# Mutating a minibinder against a cupin domain

The target is a cupin domain-containing protein from Burkholderiales.

Target sequence: MATEKTSTSSSEHRRPKRIQFFHAADAQDLLESGAMHFKPLPPERAELNPVFAQGVKEGSVSRLLFQAENGFSLVYSWFKSGFRLPAHSHDTDCLYYVISGEIRYGTQVLGCGDGFFVPAHTVYGYTPGPQGVEILEFRSVSEFDIELISAPMSAWERAAHMVQSSLERWRSENPPARASSGLG

Starting binder sequence: MEEKFLENLDIYAAAIVAGNGEIPLNEKGEPFTKEEIKLLIKLFEKEKDEYDEFMKKLIEKAIEILKKKL

Co-folded model of the target and the binder:
């Protein structure tokens, strides 16, 4: 490492110089991959963290499809019907594309072929439609954070109840049917 | 329903503020009625002081935006 010219070494180490392929069958679970870093979780919900971990496991699927060293990353996510994360932010810009189902965000209902952009450090949240949603999440960084809002214990207890009441349904839920985007 | 609003207060506050004053759609995909907006304001006022300072300010901004829709 140190034997190479500094200018050459730093430039070459940061960017791949060849075509890179990725295959869905090789995708890691997002949380296990380490690409997404949780900021410290809200301490007031610590006793409920196991419930929320189960909710993420049963109510969603997130896979890291592509990660370039010091470059871009691509995540596939399936959020099942009724699943929601608390409002949160990321330390990078995020671009979302809907594969199937729908996202509900404010006045927007986004279906197959639609999407939205979230600037870095913007607190946001969305919910899946009644059939859930599959999305791609594109970021121009290889690693990023997630920071959940704090909330009163009563809000965490309501969210935990929603998770617990949904577990059986989520275990048998299938991804939404993939409709035409209308782009063709 | 009041319980559905309580479950989604954080998301609604974020959407209202980040959405340039647009109000979230209801379960039917339609804009909230004025009665639903009044209920949401009431729930925001009731719960805001239980949040940290950042979220309280976000909720207060959402309340101000909603009041302009009445």
């Amino acid at each position: 490492m140190a034997t190479e010219k500094t200018s050459t070494s730093s430039s070459e180490h940061r960017r791949p110089k060849r075509i890179q392929f990725f295959h869905a069958a090789d995708a890691q679970d997002l949380l296990e991959s380490g690409a997404m870093h949780f900021k410290p979780l809200p301490p007031e919900r610590a006793e409920l963290n196991p419930v929320f971990a189960q909710g993420v496991k049963e109510g969603s699927v997130s896979r890291l499809l592509f990660q370039a060293e010091n470059g871009f990353s691509l995540v596939y996510s399936w959020f099942k019907s009724g699943f929601r994360l608390p409002a949160h932010s990321h330390d990078t810009d995020c671009l979302y594309y809907v594969i199937s189902g729908e996202i509900r965000y404010g006045t927007q209902v986004l279906g197959c072929g639609d999407g939205f952009f979230v600037p870095a450090h913007t607190v946001y949240g969305y919910t899946p439609g009644p059939q859930g949603v599959e999305i791609l999440e594109f970021r121009s960084v290889s690693e990023f954070d997630i920071e959940l809002i704090s909330a009163p214990m009563s809000a965490w207890e309501r969210a935990a109840h929603m998770v617990q009441s949904s577990l059986e349904r989520w275990r048998s839920e299938n991804p939404p049917a993939r409709a035409s985007s209308g782009l063709g | 329903m009041e319980e559905k609003f309580l479950e989604n207060l954080d998301i609604y506050a974020a959407a209202i503020v980040a959405g340039n004053g647009e109000i979230p759609l209801n379960e039917k995909g339609e804009p909230f009625t004025k009665e639903e907006i009044k209920l949401l304001i009431k729930l925001f006022e009731k719960e805001k002081d239980e949040y940290d300072e950042f979220m309280k300010k976000l909720i207060e901004k959402a309340i101000e935006i909603l009041k302009k829709k009445l």

All structures and binding effects described here come from computation rather than measurement.

## 1. P24→Q and E50→L

With P24→Q in a loop and E50→L in helix 2, predicted binding is improved over the starting binder. The two positions keep their target partners, G106 and P152 respectively. Leucine plausibly suits the nonpolar proline ring better than a charged glutamate does, though either mutation could be responsible. Elsewhere, binder N8 gains a hydrogen bond to target R84. This design becomes the parent, the basis for further mutations.

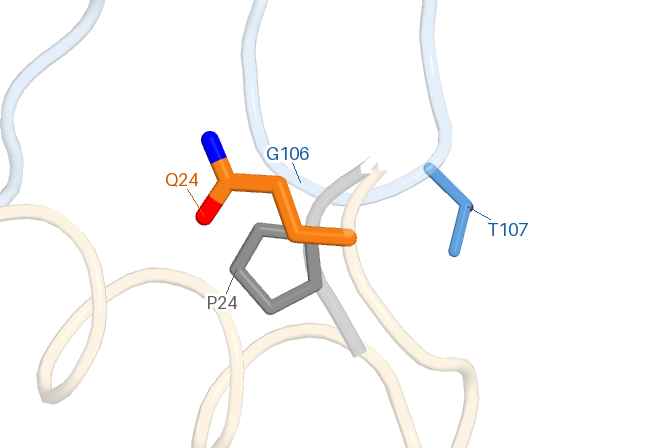
P24→Q beside target G106 and T107, with the old side chain gray, the new one orange and the target's residues blue. Each close-up shows one of several predicted models, with close polar atoms joined by dashes; some don't hold up in repeat predictions, and the text doesn't count them.

## 2. D10→Y and A15→E

Combining D10→Y and A15→E in helix 1 sharply decreases predicted affinity. In the parent, D10 forms a salt bridge with target R84 and a hydrogen bond to the backbone of target A87. Tyrosine removes that charge, while glutamate adds one where alanine lay against target Y105. Either could be disruptive, but no reliable bound structure emerges. The parent is retained.

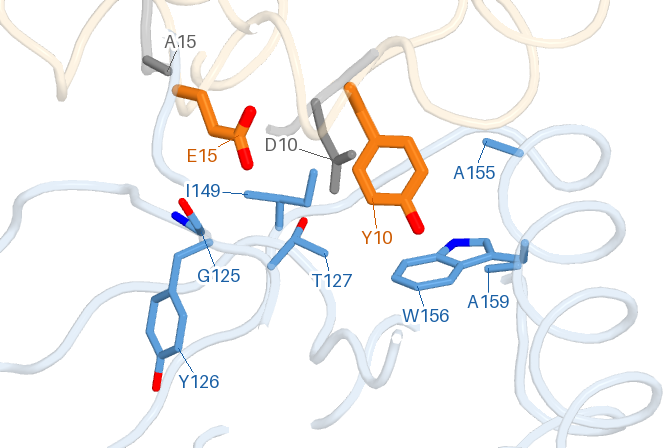
D10→Y and A15→E, with target residues including G125, Y126, T127 and I149.

## 3. L6→K and L25→I

The design carrying L6→K and L25→I is predicted to bind far more weakly. It cannot be placed confidently on the target, so only the parent's contacts offer clues. L6, in helix 1, rests against target R158, which may repel a lysine. Loop residue L25 shares a backbone hydrogen bond with target G106, which isoleucine's branching near the backbone could disturb.

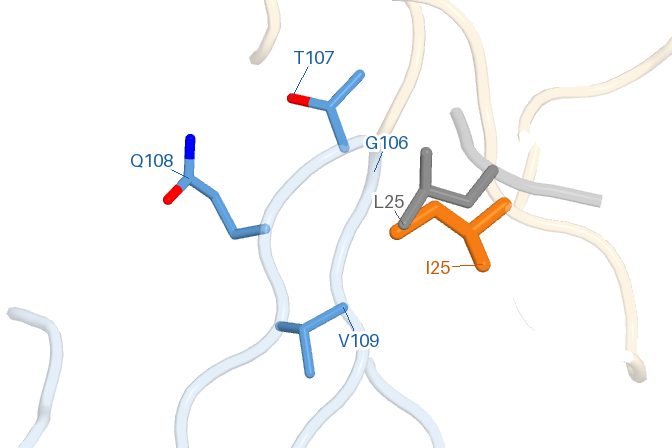
L25→I alongside target G106 through V109.

## 4. I11→M and L25→W

Predicted binding is reduced by I11→M with L25→W. From helix 1, methionine keeps isoleucine's contacts with target R84 and G125 and extends to Y126 and T127. Tryptophan reaches target V109, and the position's hydrogen bond shifts from the backbone of target G106 to that of T107. Wider contact brings no net benefit here, and the cause of the decline is unclear.

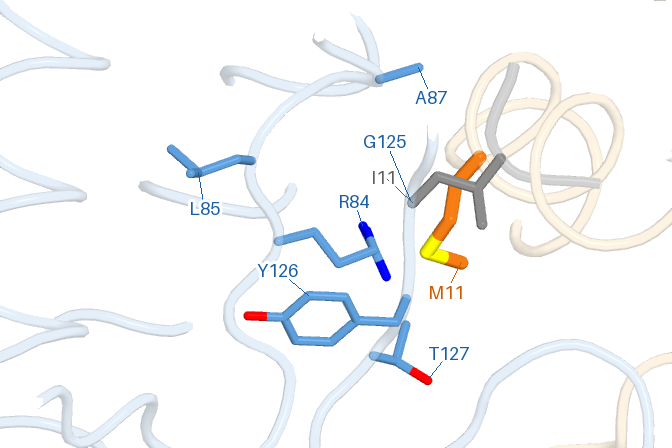
I11→M among target residues including R84, G125, Y126 and T127.

## 5. A14→L and L50→V

A14→L paired with L50→V comes out far behind in the prediction, without a dependable binding orientation. The parent's A14, in helix 1, sits against target V123, where leucine may be too large. The shorter valine might also cover target P152 less well.

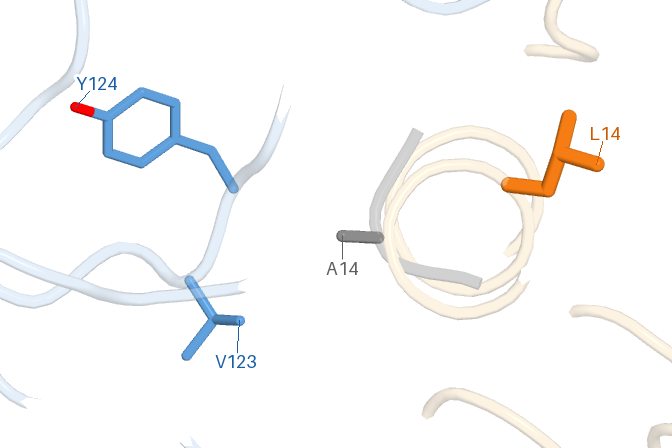
A14→L overlaid on the parent's pose, near target V123 and Y124.

## 6. E7→L and A15→N

When helix 1 receives E7→L and A15→N, predicted affinity increases greatly. E7 offered a backbone hydrogen bond to target R84; leucine instead nestles among target R84, R158, A159 and M162. Arginine has a hydrocarbon stem beneath its charged tip, which may explain why a nonpolar residue fits here.

Asparagine preserves the contact with target Y105 and adds a hydrogen bond to the G125 backbone, while binder I23 gains a backbone bond with target T107. Both mutations may contribute, and both pass into the new parent.

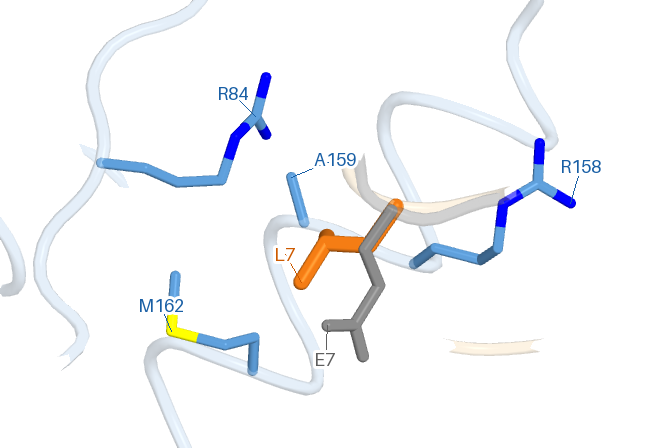
E7→L with target R84, R158, A159 and M162.

## 7. Y51→F and F54→Y

Y51→F in a loop and F54→Y in helix 3 give a design predicted to bind much worse. One ring loses a hydroxyl and the other gains one. Position 51 still lies against target A151 and P152, and position 54 keeps target V123 while adding I149. These contacts do not account for the loss.

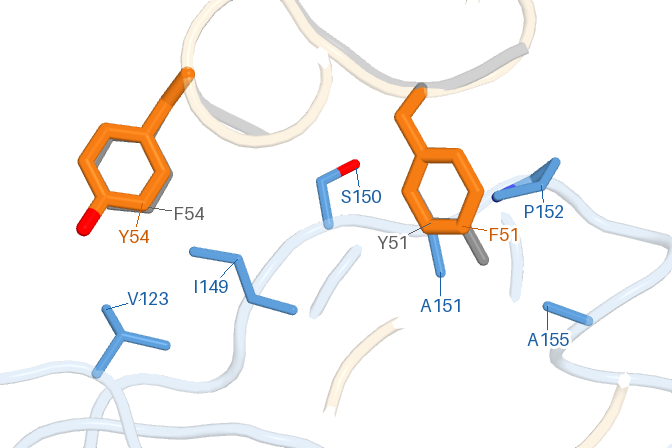
Y51→F and F54→Y near target V123, I149, A151 and P152.

## 8. I11→T and A14→Y

Together, I11→T and A14→Y strongly reduce predicted binding. Threonine only grazes target R84 and G125, which isoleucine covered. Tyrosine meets target A87 and V123, where alanine met V123 and Y124. Binder D10 and N15 both lose their hydrogen bonds to the target backbone, suggesting that helix 1 no longer seats closely.

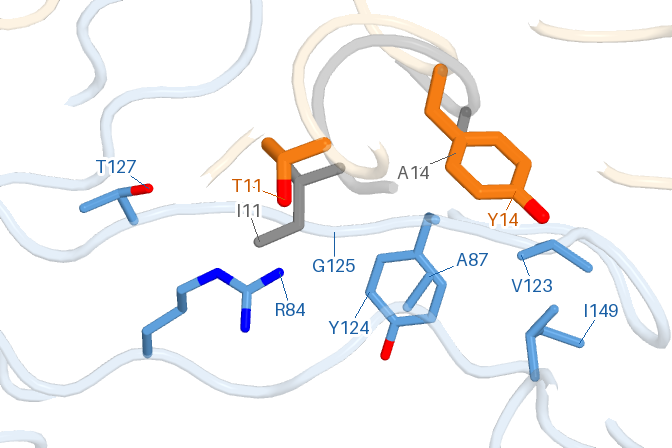
I11→T and A14→Y with target R84, A87 and V123 through G125.

## 9. E3→S and L7→P

Predicted affinity falls steeply with E3→S and L7→P. Position 3 gives up only a glancing contact with target R158. Proline keeps target M162 and makes a backbone hydrogen bond to R84, but loses leucine's packing against R84, R158 and A159. That loss, along with proline's tendency to distort helices, is a likely explanation.

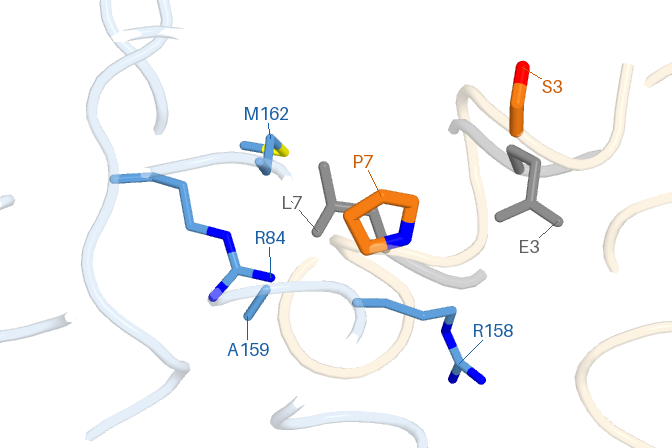
E3→S and L7→P beside target R84, R158, A159 and M162.

## 10. I23→T and E47→T

The pair I23→T, in the loop, and E47→T, in helix 2, comes out ahead in the prediction. Both positions lose interactions: a backbone bond with target T107 and a salt bridge with target R158, respectively. However, binder E22 now bonds to the T107 backbone, and binder E3 pairs with R158. The gain may come from this redistribution, even though binder L25 loses its bond to target G106. This design becomes the parent.

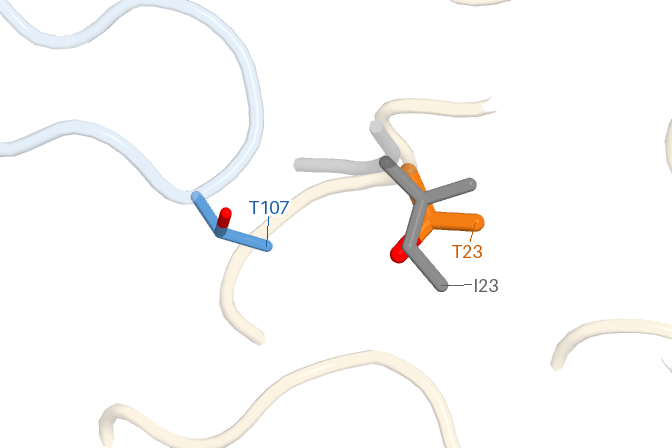
I23→T next to target T107.

## 11. N15→E and L50→E

With N15→E and L50→E, the binder is predicted to bind much more weakly. Position 15 stays against target Y105, but its hydrogen bond moves from the backbone of target G125 to G106. Glutamate lacks asparagine's donor group, which may matter here. Position 50 still touches target P152 but regains its original charge, so the result also fits the preference for leucine suggested by design 1.

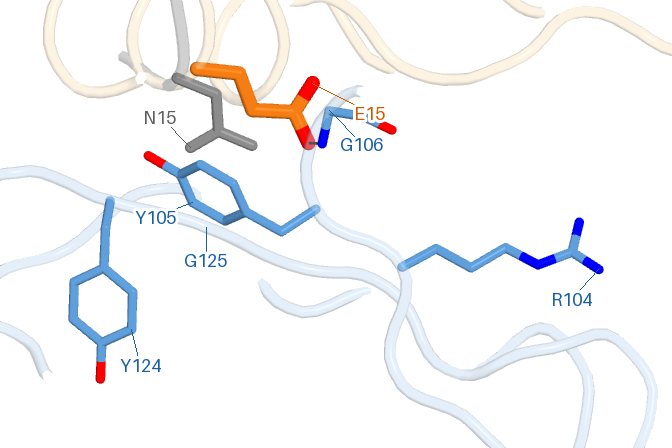
N15→E near target Y105, G106 and G125.

## 12. D10→I and A14→I

Introducing D10→I and A14→I greatly reduces predicted binding and leaves the binder's placement uncertain. Isoleucine cannot reproduce aspartate's polar bonds to target R84 and A87, and at position 14 it probably crowds target V123 and Y124.

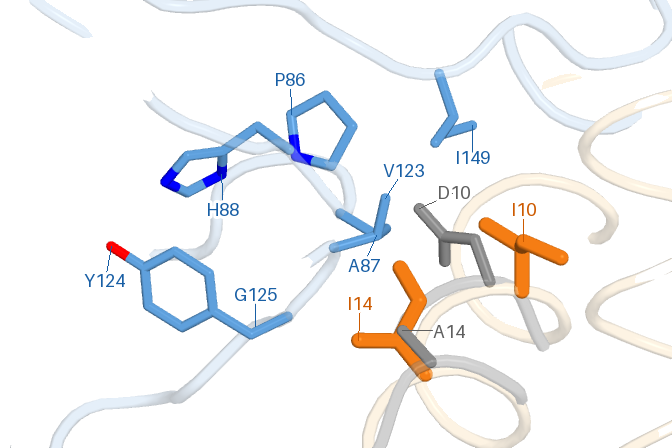
D10→I and A14→I superimposed on the parent's pose, with target A87, V123, Y124 and I149.

## 13. A14→K and Q24→E

A14→K with Q24→E is predicted to bind far worse, and no trustworthy complex results. Lysine puts a long, charged chain where a methyl group met target V123 and Y124. This seems more disruptive than exchanging glutamine for the similarly shaped glutamate beside target G106, although the effects are not separated.

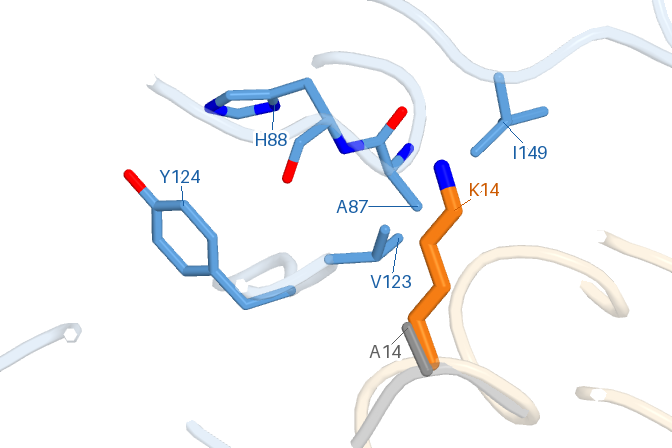
A14→K placed on the parent's pose, among target A87, H88, V123, Y124 and I149.

## 14. N15→F and Q24→L

A large drop in predicted affinity follows N15→F and Q24→L. The bound arrangement is unresolved, but phenylalanine's ring cannot replace asparagine's hydrogen bond to target G125 and may be too bulky beside Y105. Leucine also removes a polar group near target G106.

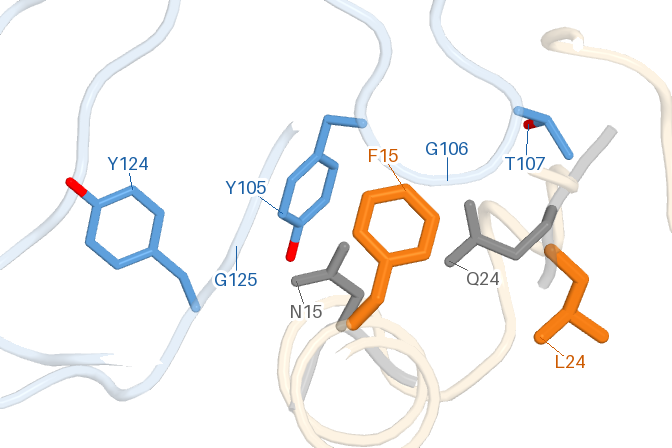
N15→F and Q24→L overlaid on the parent's pose, near target Y105, G106 and G125.

## 15. L6→E and A14→T

The design with L6→E and A14→T falls far behind the parent in the prediction. Glutamate adds a salt bridge to the existing contact with target R158, but binder E3 loses its own bridge to that arginine. Threonine retains target V123 and loses Y124. Every larger residue tried at position 14 accompanies a steep decline, which suggests a tight space, although each comes with a second mutation.

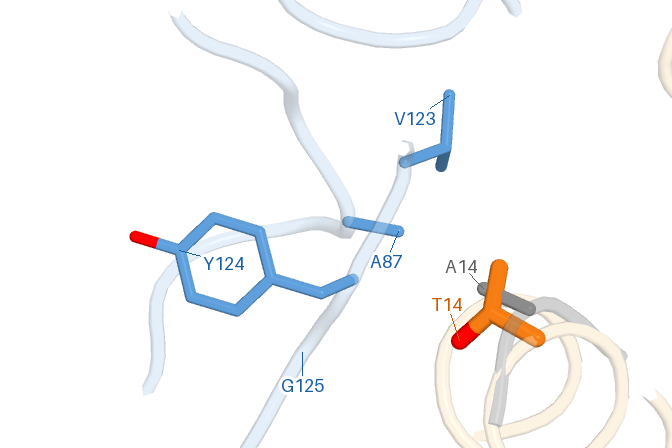
A14→T with target A87, V123, Y124 and G125.

## 16. A18→N and F54→Y

Predicted binding is essentially unchanged by A18→N and F54→Y. In helix 1, alanine scarcely reached the target, whereas asparagine touches target T122 and bonds to the V123 backbone. Binder E22 loses bonds to the target T107 backbone and Q108, perhaps offsetting this.

Tyrosine keeps position 54 against target V123. Its apparent tolerance here points toward Y51→F as the liability in design 7, though the parent and accompanying mutation differ. Neither mutation is carried forward.

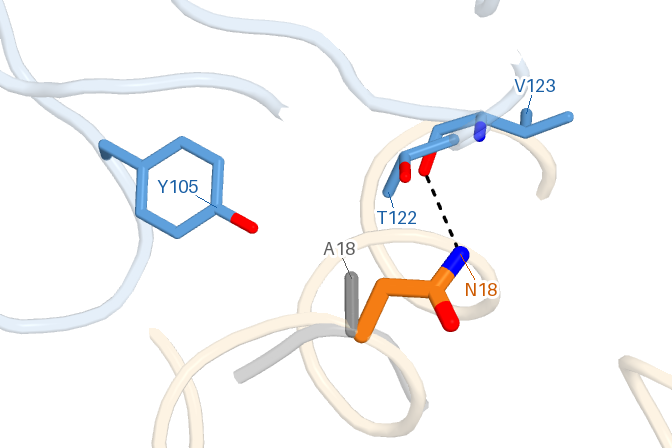
A18→N beside target Y105, T122 and V123.

## 17. T23→N and L50→W

With T23→N and L50→W, predicted affinity decreases sharply. Position 23 regains its backbone bond with target T107, while binder E22 loses its bonds to that backbone and to target Q108, partly reversing the rearrangement in design 10. Tryptophan still touches target P152 but may fit less well than leucine.

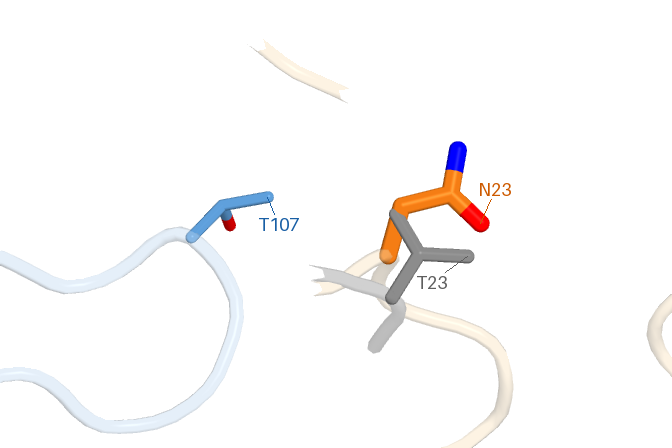
T23→N next to target T107.

## 18. D10→M and E22→Y

D10→M combined with E22→Y is predicted to bind far more weakly, with no well-defined position on the target. Both mutations remove carboxylates that make polar bonds in the parent: D10 to target R84 and A87, and E22 to target T107 and Q108. The larger, neutral replacements probably cannot sustain that network, and the parent stands.

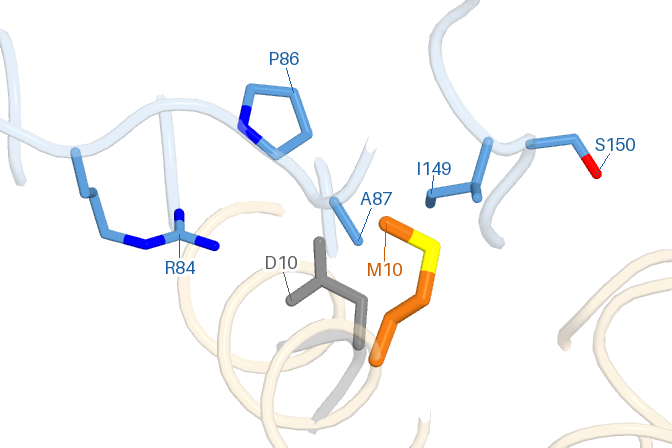
D10→M superimposed on the parent's pose, near target R84, A87 and I149.

## What the target asks of a binder

Design 10 is the best overall and is predicted to bind far more tightly than the starting binder. It carries E7→L, A15→N, I23→T, P24→Q, E47→T and E50→L.

Final binder sequence: MEEKFLLNLDIYAANIVAGNGETQLNEKGEPFTKEEIKLLIKLFEKTKDLYDEFMKKLIEKAIEILKKKL

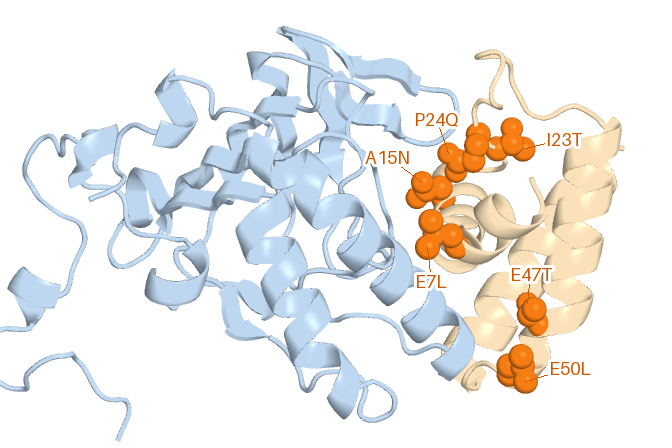
The final complex, with the target pale blue, the binder pale orange and side chains that differ from the start shown as orange spheres.

Because mutations come in pairs, preferences at single positions are inferences. Helix 1 carries much of the modelled interface. There the predictions favor leucine at binder position 6 against target R158, and leucine at 7 against target R84, R158, A159 and M162. They also favor aspartate at 10 for target R84 and A87, a small alanine at 14 against target V123 and Y124, and asparagine at 15 for the target G125 backbone. Binder E3 and N8 add polar bonds to the two arginines, and I11 adds packing.

Beyond that helix, the favored design uses E22 to hydrogen-bond with target T107 and Q108, and L50 and Y51 to cover target P152. Binder F54 and M55 supply nonpolar surfaces for target V123 and I149.

The predictions argue against enlarging binder position 14, removing the carboxylate at 10, placing proline at 7, putting glutamate or phenylalanine at 15, or adding charge at 6 or 50. They favor side chains matched in size and polarity to their sites over those that simply touch more of the target.